Fitting a nanobody to a loop on a Bacteroidales virulence protein

A site made of loop and helix poses a mixed chemical problem, since a binder that covers its greasy side chains must also take polar groups away from water. On this target, a virulence protein from Bacteroidales, a loop carrying leucine, proline and tryptophan lies beside a helical stretch bearing arginines. We follow a ranked series of nanobody variants against this site. The structures are computed, and so is every judgment of whether a substitution strengthens, weakens or preserves binding.

Target sequence: MERAIITISENGRVNIPSDNVWMSEIELVELFGVIAPTLRAAIRAIYKNGVFCSATTQRCDLATPASWATYYNLEVVITLAFRLKTYEANLIRQKVLEGICQRKESEISILLSFGSIGRRIFPKGL

Starting nanobody: QLQLVESGGGLVQAGGSMRLSCAASGTFSILFMGWHRQAPGKQRELVARIAGGDTYYDDSVKGRFTISRDNTKNTVYLQMNSLKVEDTAVYYCAAKLDYPAGDDDDDGLYWGQGTQVTVSS

Predicted complex (target, then binder):
């Protein structure tokens, strides 16, 4: 299965790919510097609120016979970054906010988006 | 705890058809379901999977087997056509719960007890 993941380099540099982000539980444990029970509890909590639909935010690799792993999309991963209290989560939050605050050319797109109830907060093209 | 009950197995002549069913108990949220098989002396192998509208088939059964799911009954089916002696195996249903609904052991993966399919020449 072709997919991208979020990474943090040894220098603390966060790389957030532009699309096709799907990350497994094991990768998220490593990314956020937590243990599996902590991650599972956080995932369970954000789904209980009803914001996410499992059908659109989770998938499996149907073509890999031995794999039963669940993969979570970018929206789930970013939500976890804003819920978890680790150093790694903070680095990811800072990177996301930096990207939003530095988009002067997309200011008109953001204003148009704020006029629509239920629209995504991020500008078009994210 | 999720329970899976397979049915529909039995004896069939080569070239024939058979339909397997697997019913999942309760109201669990299921991410995907599938069929595996184990021939005598061989390891269990994947036959087909279904998640939402997407399907996967092992090359050995492609074009002959069709997996489908009845969302209202949490039941998965395997329609097996043009059966060959090589298809003789115990067929196992498997299901993976999505994470919010499945919090127990084994990553939410559950297996049925299996149903024997025997294809005679």
């Amino acid at each position: 299965m072709e997919r991208a993941i979020i990474t943090i380099s040894e220098n603390g540099r966060v790389n957030i790919p532009s699309d096709n982000v799907w990350m497994s539980e094991i990768e998220l444990v490593e990314l956020f510097g937590v243990i599996a029970p902590t991650l599972r509890a956080a995932i369970r909590a954000i789904y209980k609120n009803g914001v996410f639909c499992s059908a659109t935010t989770q998938r499996c690799d149907l073509a890999t016979p031995a794999s039963w792993a669940t993969y979570y999309n970018l929206e789930v991963v970013i939500t976890l970054a804003f819920r978890l209290k680790t150093y790694e989560a903070n680095l990811i939050r800072q990177k996301v906010l930096e990207g939003i605050c530095q988009r002067k050319e997309s200011e008109i797109s953001i204003l148009l988006s704020f006029g629509s109830i239920g629209r995504r907060i991020f500008p078009k093209g994210l | 705890q999720l329970q899976l009950v397979e049915s529909g197995g039995g004896l069939v002549q080569a070239g024939g058809s058979m339909r397997l069913s697997c019913a999942a108990s309760g109201t669990f949220s299921i991410l995907f379901m599938g069929w595996h098989r184990q021939a005598p002396g061989k390891q269990r192998e994947l036959v087909a999977r279904i998640a939402g509208g997407d399907t996967y088939y092992d090359d050995s059964v492609k074009g002959r087997f069709t997996i489908s799911r009845d969302n209202t009954k949490n039941t998965v089916y395997l329609q097996m056509n043009s059966l060959k002696v090589e298809d003789t195996a115990v067929y196992y249903c498997a299901a993976k719960l999505d994470y919010p609904a499945g919090d127990d052991d084994d990553d939410g993966l559950y297996w049925g007890q299996g149903t024997q399919v025997t294809v005679s020449s």

Numbering runs sequentially along each chain and follows no antibody scheme. Every substitution is made in the binder and compared with the baseline, the best design so far.

Step 1 is Y to D at position 56, in CDR2: a worse binder, by prediction. The tyrosine lies against target L62 and A63, whereas the aspartate variant cannot be placed on the target with confidence. A short, charged side chain is probably a poor cover for these nonpolar residues.

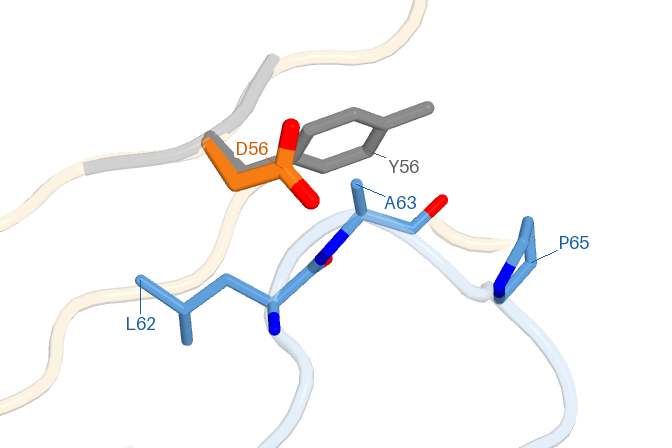
Y to D at position 56, with the variant laid onto the earlier pose, shows the old side chain in gray, the new one in orange and target L62, A63 and P65 in blue. The close-ups each come from a single predicted structure, whose polar contacts are dashed; a bond that most other predictions lack is treated as absent in the text.

In step 2, our model suggests that G to Y at position 102, in CDR3, does not appreciably affect recognition of the target. The glycine has no lasting contact, and the tyrosine only grazes target R44. The baseline keeps its glycine.

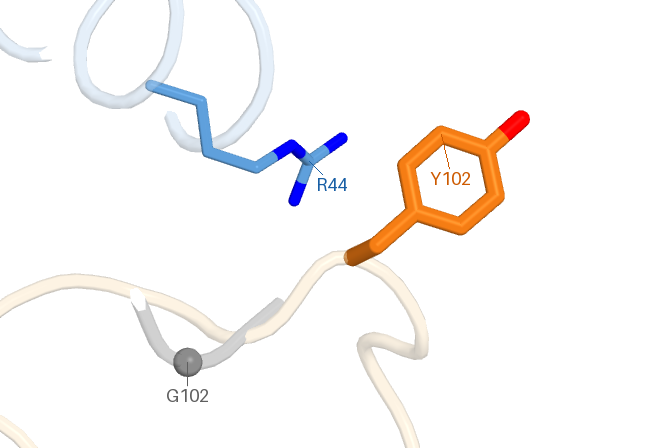
G to Y at position 102 is shown near target R44, with the old binder laid onto the new pose.

In step 3, the form with D to W at position 107 is predicted to perform on a par with the baseline. This CDR3 aspartate forms a salt bridge with target R40. Tryptophan instead rests against target E25, A36 and R40, while binder D103 gains a salt bridge to target R44. The gains may simply offset the loss, and the substitution is not kept.

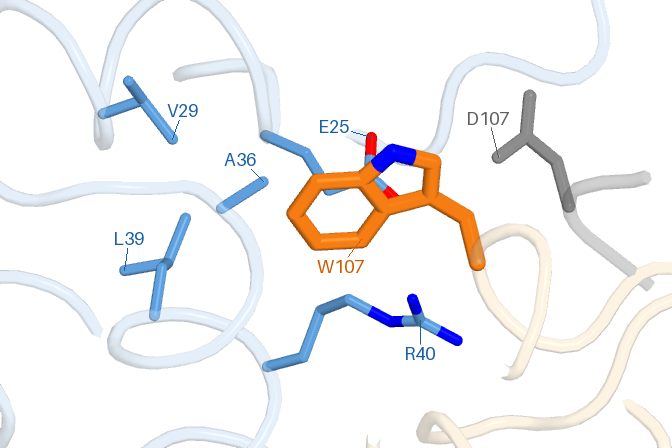
D to W at position 107 is shown with target E25, A36 and R40.

Step 4 is D to F at position 54, in CDR2: a weaker binder, as computed. The aspartate only brushes target L62, and with phenylalanine there is no reliable bound arrangement to inspect. So slight an original contact does not explain the loss.

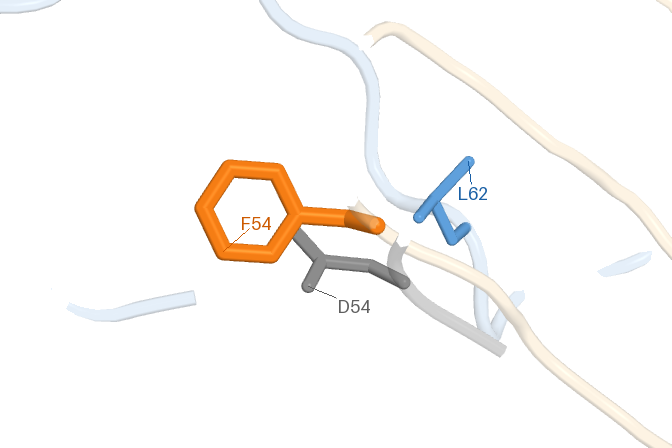
D to F at position 54 is shown beside target L62.

In step 5, the model suggests that F to M at position 32, in CDR1, greatly enhances recognition. Phenylalanine touches target C60 and W68, and methionine keeps both while also reaching L62. Nearby, binder L31 shifts from target T70 to C60, and binder Y99 gains a backbone hydrogen bond to target Q58. A flexible, unbranched side chain plausibly follows this uneven nonpolar surface better than a rigid ring does. This variant becomes the baseline.

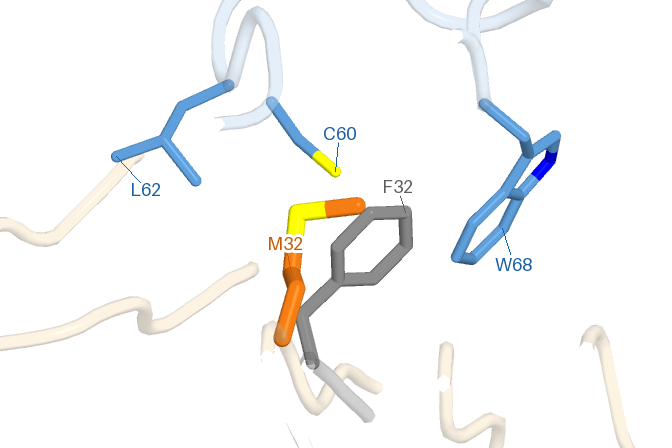
F to M at position 32 is shown with target C60, L62 and W68.

In step 6, the form with D to W at position 105, in CDR3, is expected to do about as well as the baseline. Neither side chain stays in contact with the target, so the large ring apparently has nothing to cover. Binder D104 gains a backbone hydrogen bond to target R40, without evident benefit, and the baseline stands.

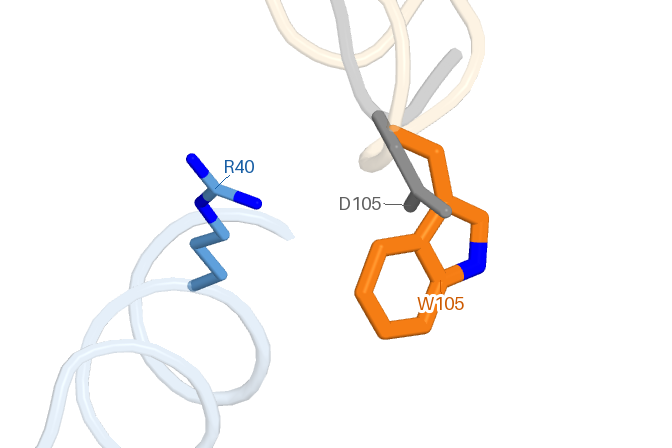
D to W at position 105 is shown with target R40.

Step 7 is L to F at position 31, in CDR1: a poorer binder in the prediction. Leucine lies along target Q58, R59 and C60, while phenylalanine gives up C60 and reaches S54 and T70. Binder L46 and Y56 add contacts, but binder M32 and R49 both lose target L62, and R49 loses its hydrogen bond to the backbone of target T64. The larger ring seems to win its own contacts at the expense of its neighbors' fit.

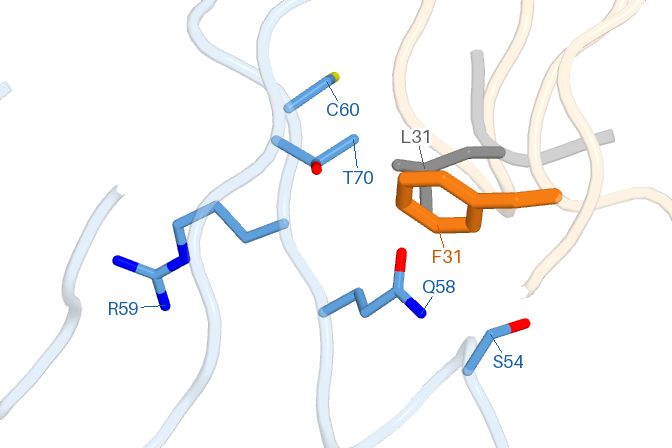
L to F at position 31 is shown with target S54, Q58, R59, C60 and T70.

In step 8, our model suggests that D to W at position 54 hinders recognition. Tryptophan, like aspartate, only skims target L62, and binder D104 gains a backbone hydrogen bond to target R40, so the contacts leave the decline unexplained. Since both aromatic residues fare poorly here, the aspartate may help shape CDR2 or suit a position exposed to water.

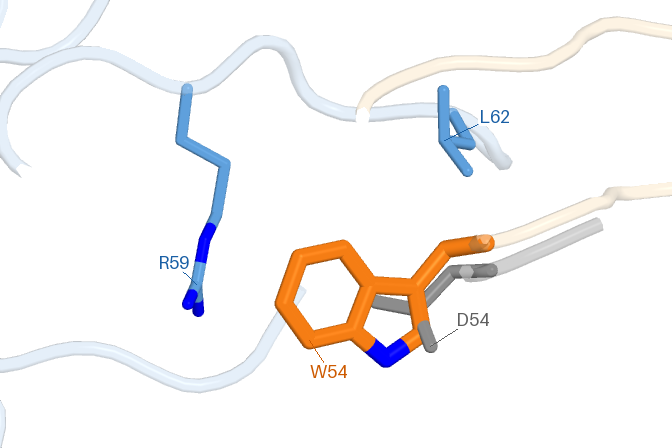
D to W at position 54 is shown with target R59 and L62.

In step 9, the form with Y to R at position 56 is predicted to perform worse than the baseline. Arginine still touches target L62 but no longer A63. Binder L31, R49 and W111 also lose their packing against target R59, L62 and W68, respectively. With either charge now disfavored at this position, the likely reading is that the patch prefers a broad, neutral ring.

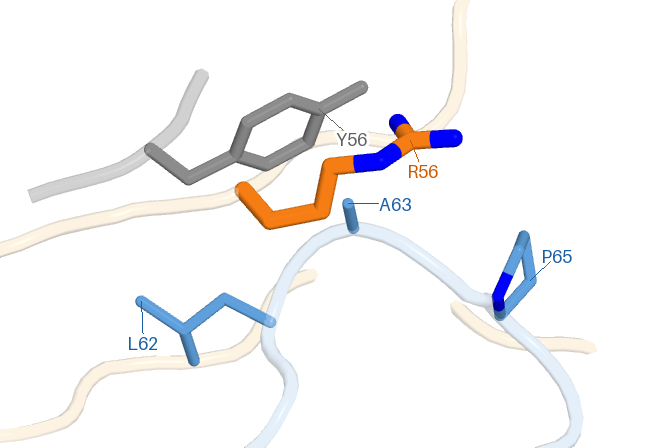
Y to R at position 56 is shown with target L62, A63 and P65.

Step 10 is A to L at position 51, in CDR2: a worse binder, as modelled. Alanine sits against target L62, whereas leucine meets C60 instead. Binder L31 loses target R59 and C60, and several CDR3 contacts rearrange. The longer side chain probably intrudes on space that CDR1 already uses.

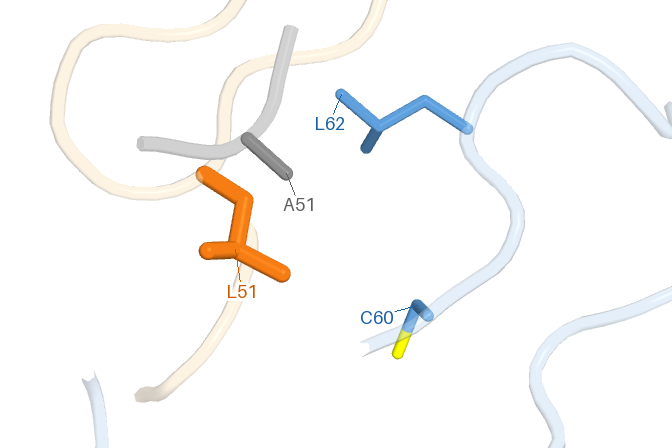
A to L at position 51 is shown with target C60 and L62.

In step 11, the model suggests that K to Q at position 96, in CDR3, severely hinders recognition. Lysine both lies against target W68 and donates a hydrogen bond to its backbone. The glutamine variant yields no trustworthy placement, so we can only infer that a shorter, neutral side chain fails to reproduce this pairing of a long hydrocarbon stem with a charged tip.

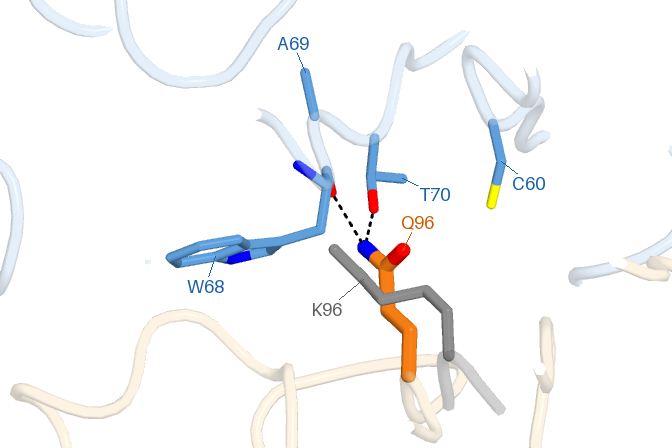
K to Q at position 96 is shown with target C60, W68, A69 and T70.

In step 12, the form with R to L at position 49, in CDR2, is computed to perform far worse than the baseline. Arginine hydrogen bonds to the target backbone at D61, L62, T64, P65 and S67, and it presses against L62 and W68. Leucine retains that packing but has no side-chain donor, and neighboring contacts shift as well. This points to the hydrogen bonds as arginine's main contribution.

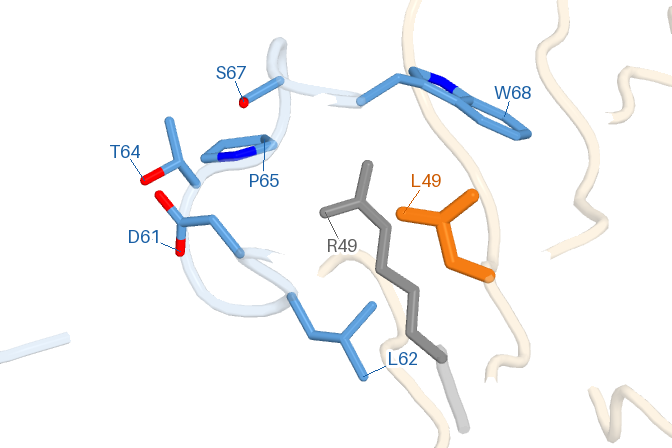
R to L at position 49 is shown with target D61, L62, T64, P65, S67 and W68.

Step 13 is A to V at position 94, at the base of CDR3: a predicted loss of binding. Both residues touch target W68, and no other contact changes, so the contacts offer no explanation. One possibility is that valine's branch crowds the tryptophan.

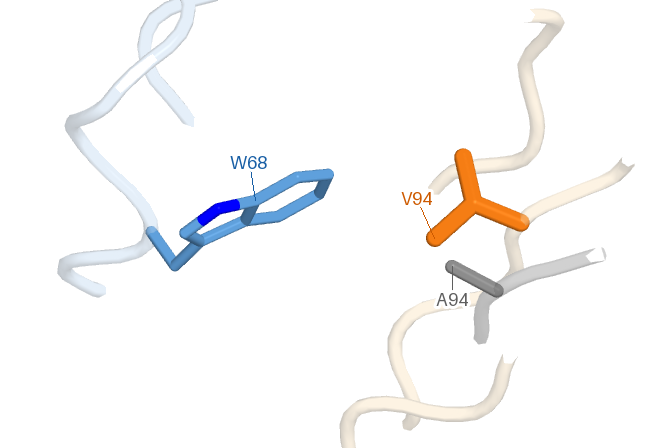
A to V at position 94 is shown beside target W68.

In step 14, our model suggests that R to K at position 49 hinders recognition. Lysine keeps the positive charge, the packing and the backbone hydrogen bonds to target T64 and S67, but it loses those to D61, L62 and P65. The penalty is milder than with leucine. Together these variants suggest that charge alone is insufficient, and that arginine's broad guanidinium group reaches more of the loop's carbonyls than an amino group can.

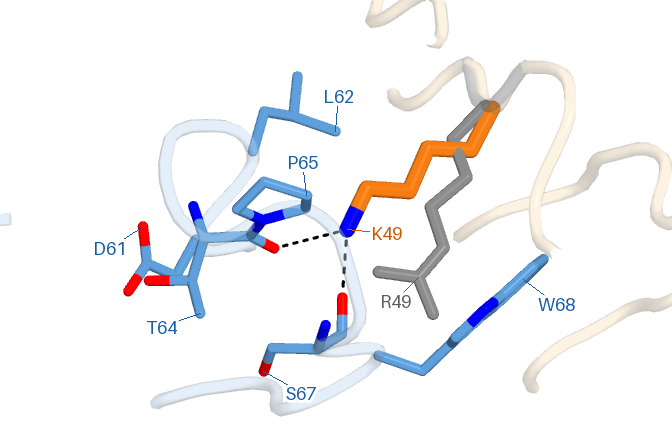
R to K at position 49 is shown with target D61, L62, T64, P65 and S67, with the old binder laid onto the new pose.

In step 15, the form with S to T at position 29, in CDR1, is predicted to perform better than the baseline. Serine scarcely reaches target S54, while threonine settles against target A55. Its added methyl group probably supplies a small nonpolar contact, and the gain comes even though binder L31 loses target R59 and binder W111 loses target W68. The baseline now carries T29 along with M32.

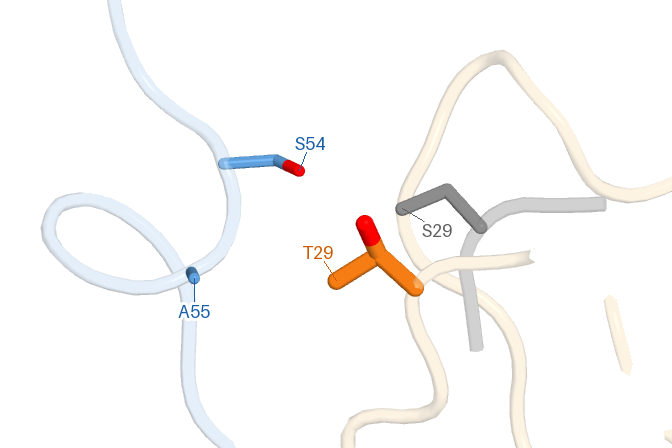
S to T at position 29 is shown with target S54 and A55.

Step 16 is G to Y at position 102, now on this baseline: a better binder, by prediction. Where glycine makes no persistent contact, the tyrosine residue forms a backbone hydrogen bond with target R44, although binder Y99 loses its bond to the backbone of target R40. The same substitution is neutral in step 2, before M32 and T29 are present, so its value appears to depend on context, perhaps through how CDR3 sits. Y102 joins the baseline.

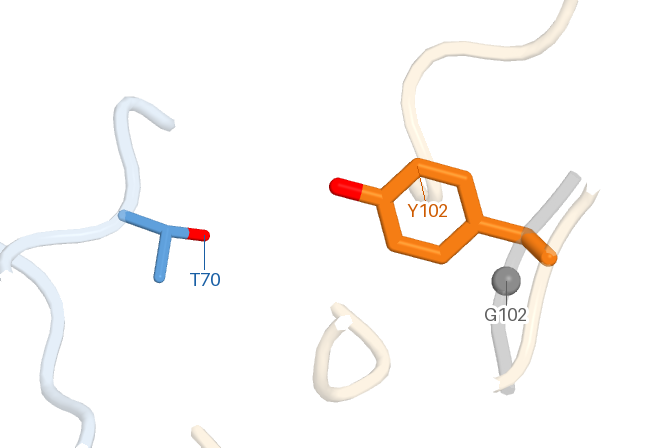
G to Y at position 102 is shown with target T70.

In step 17, the model suggests that M to F at position 32 greatly hinders recognition. The ring keeps target C60 and W68 but loses L62, and binder T29 comes away from target A55. New contacts by binder L31, H36 and P100 evidently do not compensate. This reversal of step 5 shows that the preference for methionine persists in the changed background, and M32 stays.

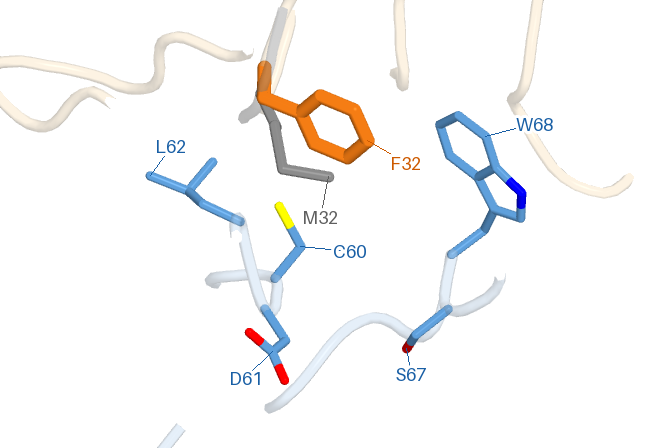
M to F at position 32 is shown with target C60, L62 and W68.

The best design of the series combines S to T at position 29, F to M at position 32 and G to Y at position 102. It is predicted to bind far better than the start, and its interface is modelled with confidence.

Final nanobody: QLQLVESGGGLVQAGGSMRLSCAASGTFTILMMGWHRQAPGKQRELVARIAGGDTYYDDSVKGRFTISRDNTKNTVYLQMNSLKVEDTAVYYCAAKLDYPAYDDDDDGLYWGQGTQVTVSS

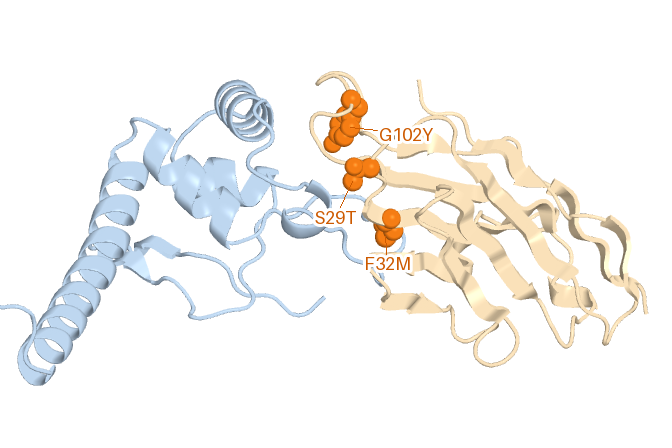
The whole final complex shows the target in pale blue and the binder in pale orange, with side chains that differ from the start as orange spheres.

The predictions favor a binder that covers the target's C60, L62 and W68 while hydrogen bonding to the backbone of the same loop. On the binder, the polar work calls for arginine at 49 and lysine at 96. The packing calls for flexible methionine at 32, leucine at 31, tyrosine at 56 and small alanines at 51 and 94. Toward the helices, the predictions favor threonine at 29 against target A55 and, with binder T29 and M32 in place, tyrosine at 102 near target R44.

They argue against aromatic rings at binder positions 31, 32 and 54, charge at 56, added bulk at 51 or 94, and shorter side chains at 49 or 96. Tryptophan at 105 or 107 brings no predicted gain, so a larger side chain is not in itself an advantage on this target.